Biochemist: The target is N-acetylmuramoyl-L-alanine amidase from Gammaproteobacteria.

Target sequence: MTGIIIHCADTPNGRETTAADIDLWHGQRKPPFTRMQDACVGTGPWVGKGQHAVDLKHIGYHFVIRINGAVEVGRRLSETGAHCRGYNQKSIGICLAGTDKFTLEQWQSLKALVTGLQIKLNSLYKAELDVKGHRQLNSAKTCPGFDVPAWLENNRQPLPGHVLTLDNAQEKARES

Starting minibinder: MDFEFEPSEDGIFFDEDGNFYLEIGQVKYNDKVYSLVLNFRKNKSTPRLYLIPPDKYSSDDLIPIDLLDN

Modelled complex:
């Protein structure tokens, strides 16, 4: 395990996209993304009383960050991903719902998740995991819609021009 | 109401409401080793840090770090 790769779902900014939505889309690929049968248990490592988890049979990412900042688990950390050709066996894939503008809640969750994963995995593998955007590893991609090195240099704070709020959308509509 | 967590191989677990927890390390406190966990709420909220005492896996055993002041 050598890195974390940040993705976006390439969905309209502000439209809800869940791990279940992405799982459906990854299953519709030709060929579909697949997981081992025992990895597809949707209840996760722990399920309390009566919890019904979504059965994710196809999702390629390890985590999905929804519009409201909720973090959903896809593949297990030990499971090879399907999110970046050439890097799937050695990286964690994190997908932000949206294209290039993300809510403050999404930015907060991204910072906490990436920082927490680095603390955990740097200790586990006795090496510093790098953090990159998908487009840094595949020049044909625009994903994740912002400059990950700039984000890291900005103390993992939201990047100007990449913050989505309902007020910004409403202000633009009023000006037009 | 008491909730129990079972540790996983990946250090990822959920409570009964579907909130996600990530074990990120260990902290020594008063000669005990605690698990440091990062919690992501299912609903819109700020992520939180907790300590879990050794051999305890209940939501009643979570010690919020935000109350300890940095």
């Amino acid at each position: 395990m050598t890195g974390i790769i940040i993705h976006c779902a390439d969905t309209p900014n502000g439209r809800e996209t869940t791990a279940a939505d992405i799982d459906l889309w990854h299953g519709q690929r030709k060929p579909p993304f697949t997981r081992m049968q025992d990895a597809c248990v949707g209840t996760g490592p722990w399920v309390g009383k009566g919890q019904h988890a979504v059965d994710l049979k196809h999702i390629g990412y390890h985590f999905v960050i929804r519009i409201n900042g909720a973090v959903e688990v896809g593949r297990r950390l030990s499971e090879t991903g399907a999110h970046c050709r050439g890097y799937n066996q050695k990286s964690i894939g994190i997908c932000l719902a949206g294209t290039d503008k993300f809510t403050l809640e999404q930015w907060q969750s991204l910072k906490a998740l990436v920082t927490g994963l680095q603390i955990k995995l740097n200790s586990l593998y006795k090496a510093e995991l790098d953090v990159k955007g998908h487009r840094q590893l595949n020049s044909a991609k625009t994903c994740p819609g912002f400059d990950v090195p700039a984000w890291l240099e900005n103390n993992r704070q939201p990047l100007p021009g990449h913050v989505l709020t309902l007020d910004n959308a409403q202000e633009k509509a009023r000006e037009s | 109401m008491d909730f129990e967590f079972e540790p996983s191989e990946d250090g990822i677990f959920f409570d009964e409401d579907g909130n996600f927890y990530l074990e990120i390390g260990q902290v020594k406190y008063n000669d005990k080793v605690y698990s440091l966990v990062l919690n992501f709420r299912k609903n819109k909220s700020t992520p939180r840090l907790y300590l879990i005492p050794p051999d305890k896996y209940s939501s009643d055993d979570l010690i919020p770090i935000d109350l300890l002041d940095n």

All structures and binding effects discussed here are inferred by computation, not observed.

The first trial is S8T+F13Y+Y21R. What happens?

Structural biologist: Computed binding goes up. Binder S8 has no stable contact, whereas T8 hydrogen-bonds to target K120 through both backbone and side chain. Y13 gives up a faint touch on target W46, and position 21 engages nothing before or after. The bonds to the lysine may explain the gain, but the edits arrive together. This variant becomes the reference, on which new edits are made.

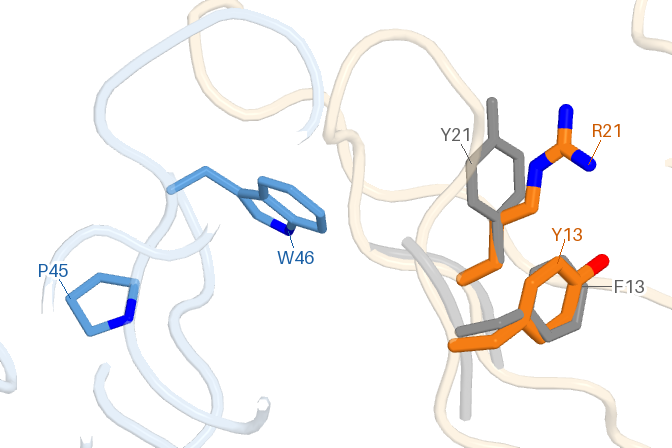
F13Y+Y21R near target P45 and W46, with old side chains in gray, new ones in orange and target residues in blue. These views use one predicted model apiece and draw its polar contacts as dashes; the text counts only contacts that most of the models share.

Biochemist: What does F20T+L36F+N39R do?

Structural biologist: It is predicted to impair binding. Binder F20, on the third strand, rests against target F63, V71 and V73. Threonine trades that packing for a hydrogen bond to the V71 backbone, probably a poor exchange on a hydrophobic patch. The other edited positions have no lasting target contact.

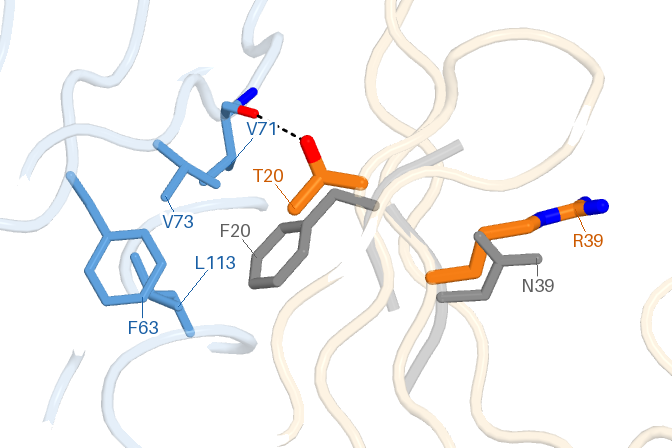
F20T+N39R, with target F63, V71, V73 and L113.

Biochemist: And F14Y+I24L?

Structural biologist: The calculation favors it. On the binder's second strand, Y14 still packs against target V73, swaps H52 for A53, and uses its new hydroxyl to bond to the V73 backbone. Binder L24 keeps target K120 and touches G116 instead of I119. Either edit could be responsible, and both enter the reference.

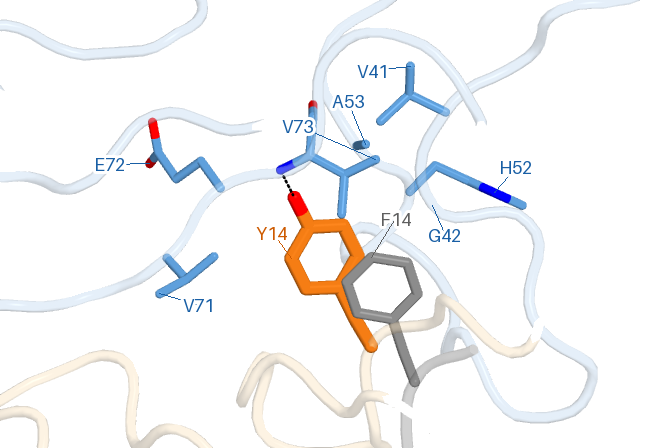
F14Y, with target H52, A53 and V73 among the surrounding residues.

Biochemist: How does R21L+Y57Q+S59K fare?

Structural biologist: Computed binding goes down sharply. None of these positions holds the target in either form, so their contacts don't explain it. Elsewhere, binder L22 loses target G116 and binder N43 loses its bond to target N68, although binder D69 gains a salt bridge to target K111.

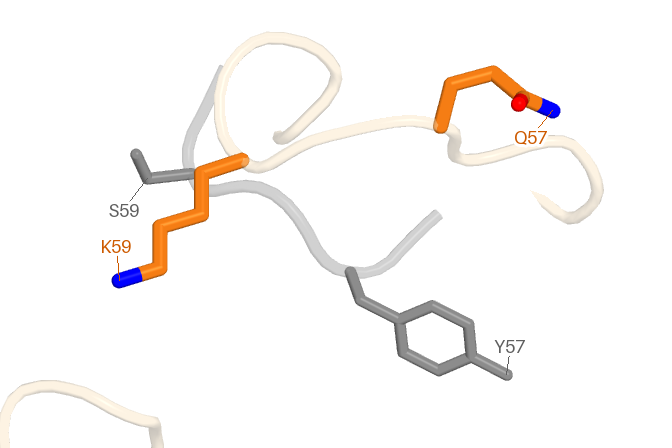
Y57Q+S59K, with the old binder superimposed on the new pose and no target residue near enough to draw.

Biochemist: What about just R21L+Y57Q?

Structural biologist: That is also strongly disfavored by the calculation, so the drop doesn't require S59K. Unlike the arginine, binder L21 now leans on target W46, while binder L22 and F40 lose target G116 and S109, respectively. Why the penalty is so large remains unclear.

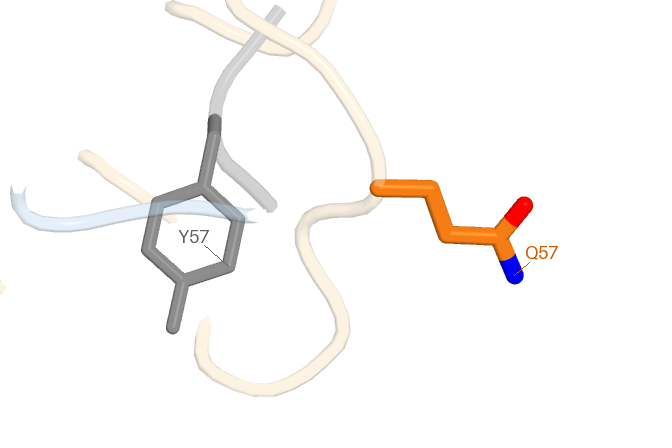
Y57Q, with the old binder overlaid on the new pose and no target residue within drawing range.

Biochemist: Suppose the trial is R21L+S45A+Y57Q.

Structural biologist: Computed binding goes down against the reference, though less steeply. Binder S45, in a loop, hydrogen-bonds to target N68, G69 and S109; alanine loses all of that, and positions 21 and 57 make no steady contact. Yet adding S45A softens the previous drop, so I can't call those bonds essential.

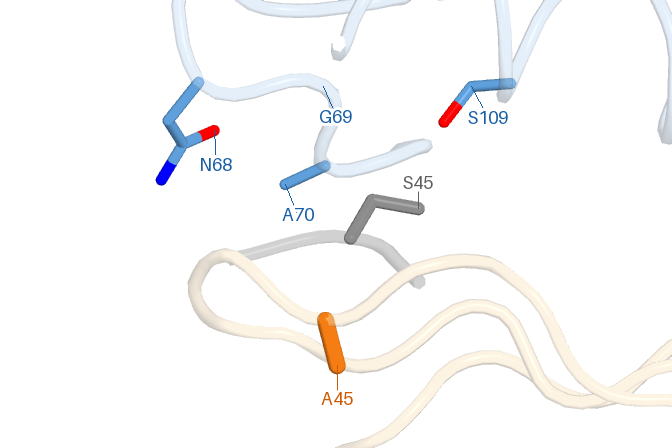
S45A beside target N68, G69, A70 and S109.

Biochemist: What comes of D17N+L24D+L68Y?

Structural biologist: It is predicted to impair binding severely, and the binder can't be placed reliably. In the reference, binder L24 lies against target G116 and K120, binder L68 meets target A112, and binder D17 is unengaged. Burying a charge at 24 may be costly, but I can't separate that from the other edits.

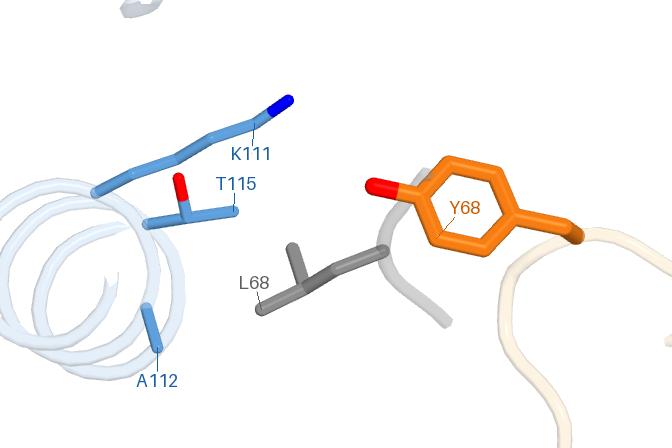
L68Y near target K111, A112 and T115, with the variant laid onto the earlier pose.

Biochemist: And F5T+G18L+L22W?

Structural biologist: Computed binding falls a long way, again without a trustworthy pose. Binder L22 normally fits against G116, L117 and K120 on a target helix, where tryptophan may be too bulky. Binder F5 only grazes target S123. Binder G18 has no steady contact, though replacing a glycine could strain the fold.

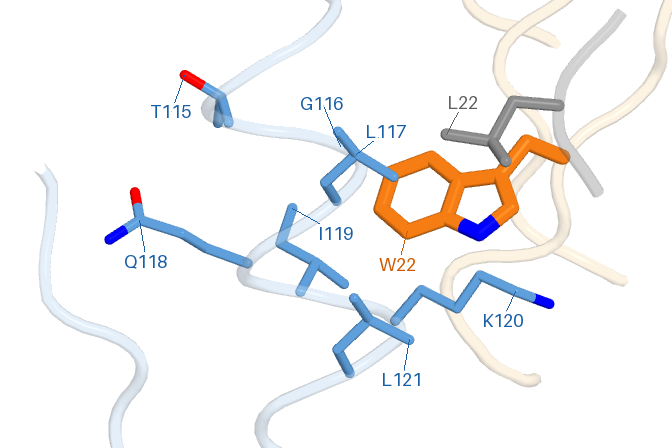
L22W near target G116, L117 and K120, with the variant superimposed on the earlier pose.

Biochemist: What is the result for I12L+L22V+P47F?

Structural biologist: The calculation strongly disfavors it and finds no dependable arrangement. All three edits alter packing residues: binder I12 against target F63, V73 and L77, binder L22 against the helix, and binder P47 against target Q108, S109 and A112. The replacements are still hydrophobic, which suggests that shape matters too.

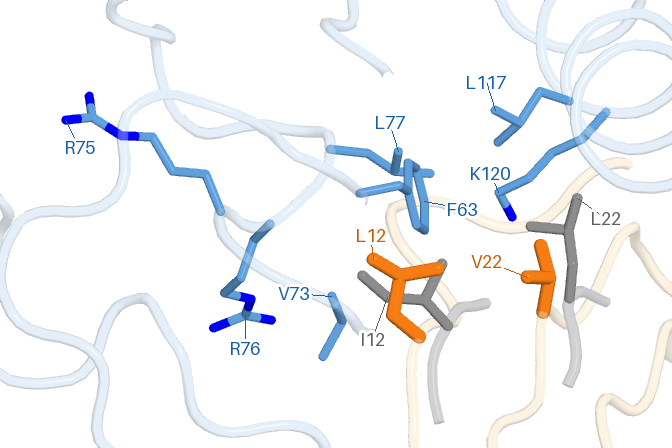
I12L+L22V, with target F63, V73, L77, L117 and K120.

Biochemist: How about G11S+S45A+P47I?

Structural biologist: Computed binding goes far down, and the binder shifts. Its A45 merely brushes target A112, without the serine's hydrogen bonds, and I47 loses the proline's packing. Binder position 11 stays in marginal contact with target K120. Losing both the hydroxyl and the rigid proline may unsettle the loop that carries them.

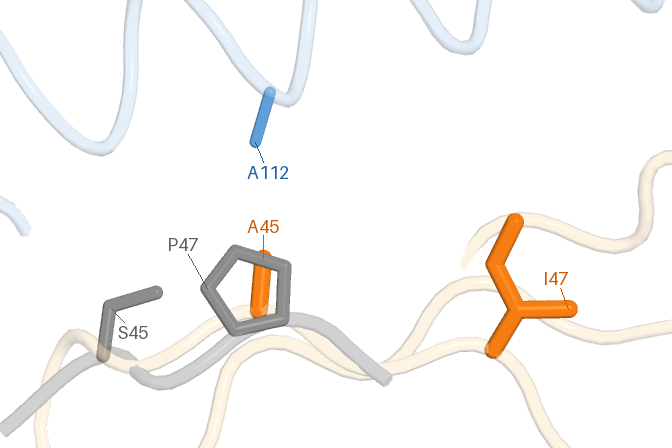
S45A+P47I near target A112, with the old binder laid onto the new pose.

Biochemist: What happens with P7N+E9F+S45N?

Structural biologist: It is predicted to impair binding greatly. Binder N7 loses the proline's packing on target S123 and L124, position 9 moves from target L124 to T43 and R76, and binder N45 bonds to target E105 in place of the serine's partners. In this altered pose, binder T8 and L24 both release target K120. The new contacts apparently don't compensate.

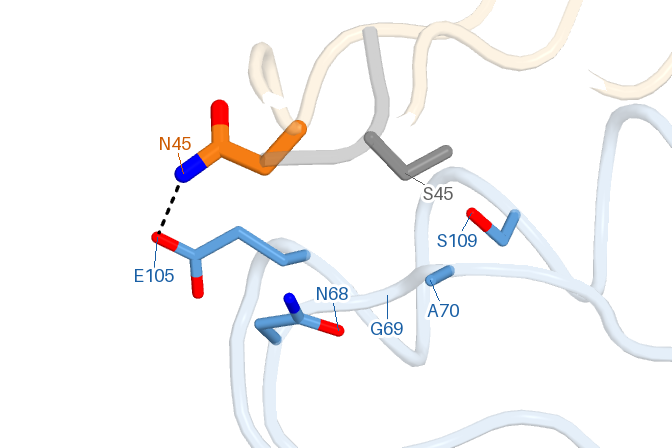
S45N, with target N68, G69, E105 and S109.

Biochemist: And Y14H+E16L+L24F?

Structural biologist: Computed binding drops steeply, leaving no reliable pose to inspect. Binder Y14's fit against target A53 and V73 is at stake, as is binder L24's against G116 and K120; binder E16 has no regular partner. A ring at 24 might crowd the target helix, but that is conjecture.

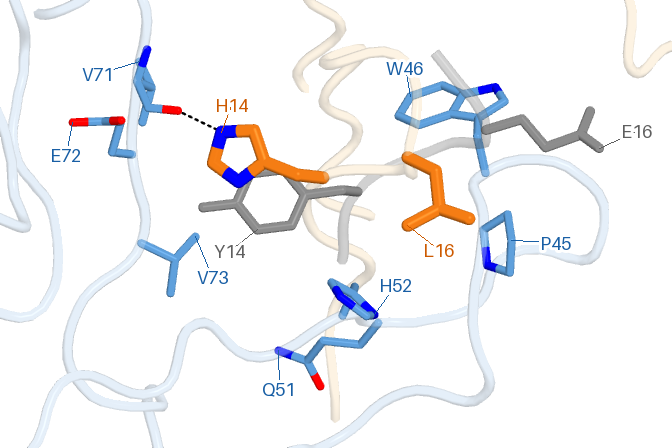
Y14H+E16L near target W46, H52 and V73.

Biochemist: What does D10E+L49F+Y57Q give?

Structural biologist: It is predicted to improve binding. In the reference, binder D10 offers only a backbone bond to target K120. The longer glutamate keeps that, packs against target L77, and hydrogen-bonds to the L77 and S78 backbones and the S78 side chain. On the fifth strand, binder F49 reaches target G116, which leucine doesn't; a glycine leaves room for a ring. Binder Q57 stays unengaged, and Y14 loses target V73. The added reach plausibly helps, though no edit is isolated. All three join the reference.

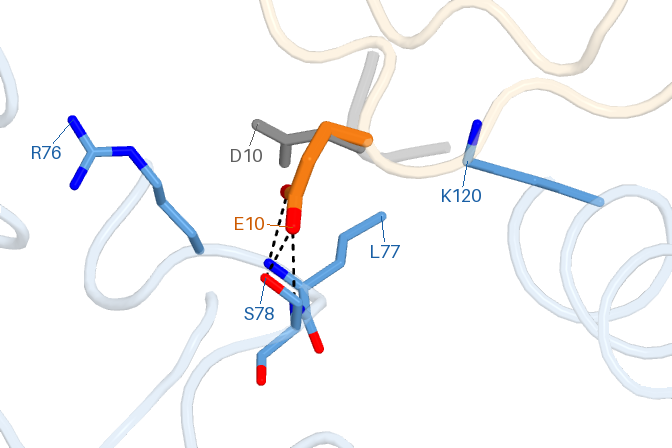
D10E beside target R76, L77, S78 and K120.

Biochemist: From there, what about E10M+E16D+F20A?

Structural biologist: Computed binding goes down, and the pose moves. Methionine lacks the carboxylate that bonds to target L77 and S78, and retains only the backbone bond to K120. Binder A20 just skims target V73, giving up the ring's packing, while D16 loses a faint touch on target W46. The losses at 10 and 20 look the likelier causes.

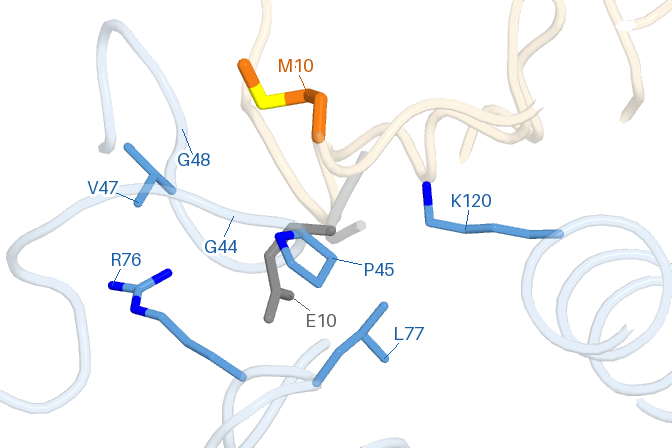
E10M, with target P45, R76, L77 and K120.

Biochemist: How does F20L+S45A+L68F compare?

Structural biologist: The calculation disfavors it. Binder L20 keeps target V71 and V73 but misses F63. Binder A45 holds its backbone bond to target N68 and touches E105, but loses the bond to S109. Binder F68 packs against target K111, A112 and T115 as leucine does, without the backbone bond to K111. These losses may add up.

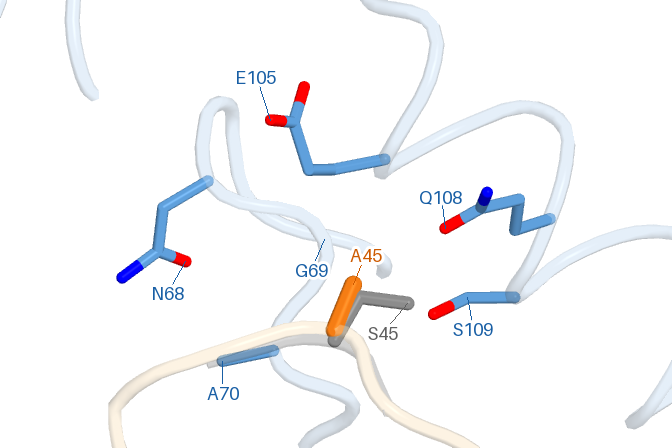
S45A among target N68, G69, E105 and S109.

Biochemist: And F20Y+L38K?

Structural biologist: Computed binding goes down a great deal. Binder Y20 preserves the ring's contacts and adds a bond to the target V71 backbone. On the fourth strand, binder K38 hardly reaches target A112, where leucine packs, and binder P47 loses A112 too. Lysine may suit that nonpolar spot poorly, although burying the tyrosine hydroxyl could also carry a cost.

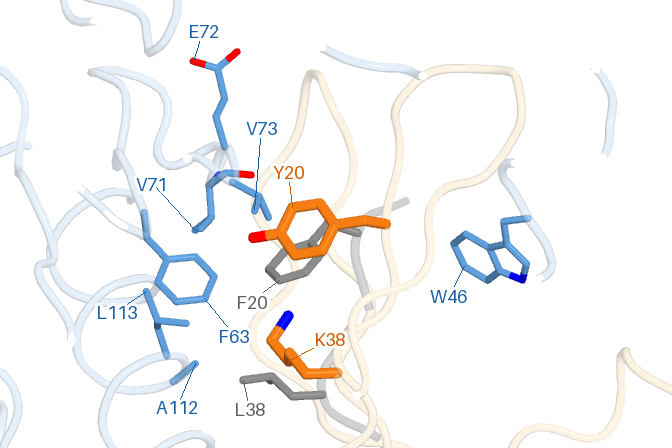
F20Y+L38K, with target F63, V71, V73 and A112.

Biochemist: What follows from E10D+L38E+S45G?

Structural biologist: It is predicted to impair binding. The shorter binder D10 loses target L77 and S78, keeping its backbone bond to K120, and G45 loses the serine's contacts. Binder E38 still meets target A112, but brings a charge beside a methyl group. Any of these could contribute.

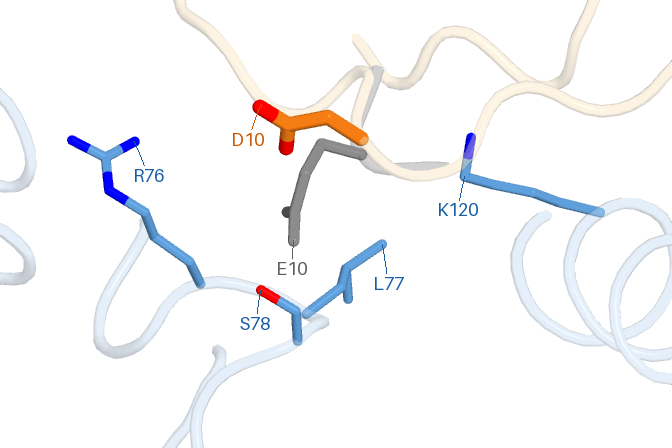
E10D near target R76, L77, S78 and K120.

Biochemist: What about F20L+R21L+L68F?

Structural biologist: This trial is disfavored by the calculation. Again binder L20 falls short of target F63, and F68 lacks the backbone bond to target K111. Binder L21 gains packing on target W46 and V47, evidently without making up the difference.

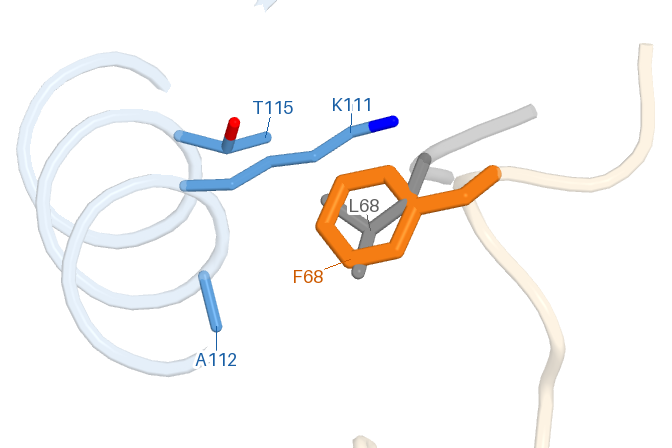
L68F beside target K111, A112 and T115.

Biochemist: Which design comes out best overall?

Structural biologist: The one carrying S8T+D10E+F13Y+F14Y+Y21R+I24L+L49F+Y57Q. Its computed binding is far above the starting design's, and its interface is predicted with confidence.

Final sequence: MDFEFEPTEEGIYYDEDGNFRLELGQVKYNDKVYSLVLNFRKNKSTPRFYLIPPDKQSSDDLIPIDLLDN

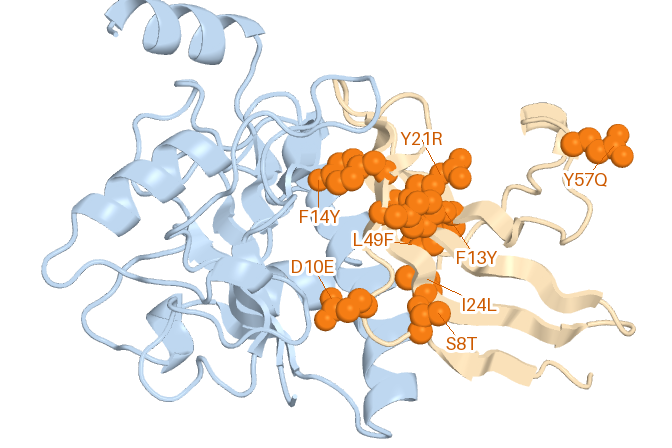
The final complex, with the target in pale blue, the binder in pale orange and side chains that differ from the start as orange spheres.

Biochemist: So what does this target want from a binder?

Structural biologist: The predictions favor well-fitted hydrophobic side chains on two surfaces. The target's strand patch of F63, V71 and V73 takes binder I12 and F20, with binder Y14 nearby against target W46 and H52. The target's helical face, from Q108 to L124, takes binder L22, L24, L38, F40, P47 and F49, flanked by F5, P7, L67 and L68.

Around that core, they favor hydrogen bonds: binder T8 and the backbones of E10 and E23 to target K120, a glutamate at 10 to target L77 and S78, and a serine at 45 to target N68 and S109.

They disfavor variants that replace binder F20, resize L22, put a charge at 24 or 38, or remove the prolines at 7 or 47. Every variant with R21L also fares worse, for no clear reason. Since the edits come in groups, these are patterns in the predictions rather than proven rules for single residues.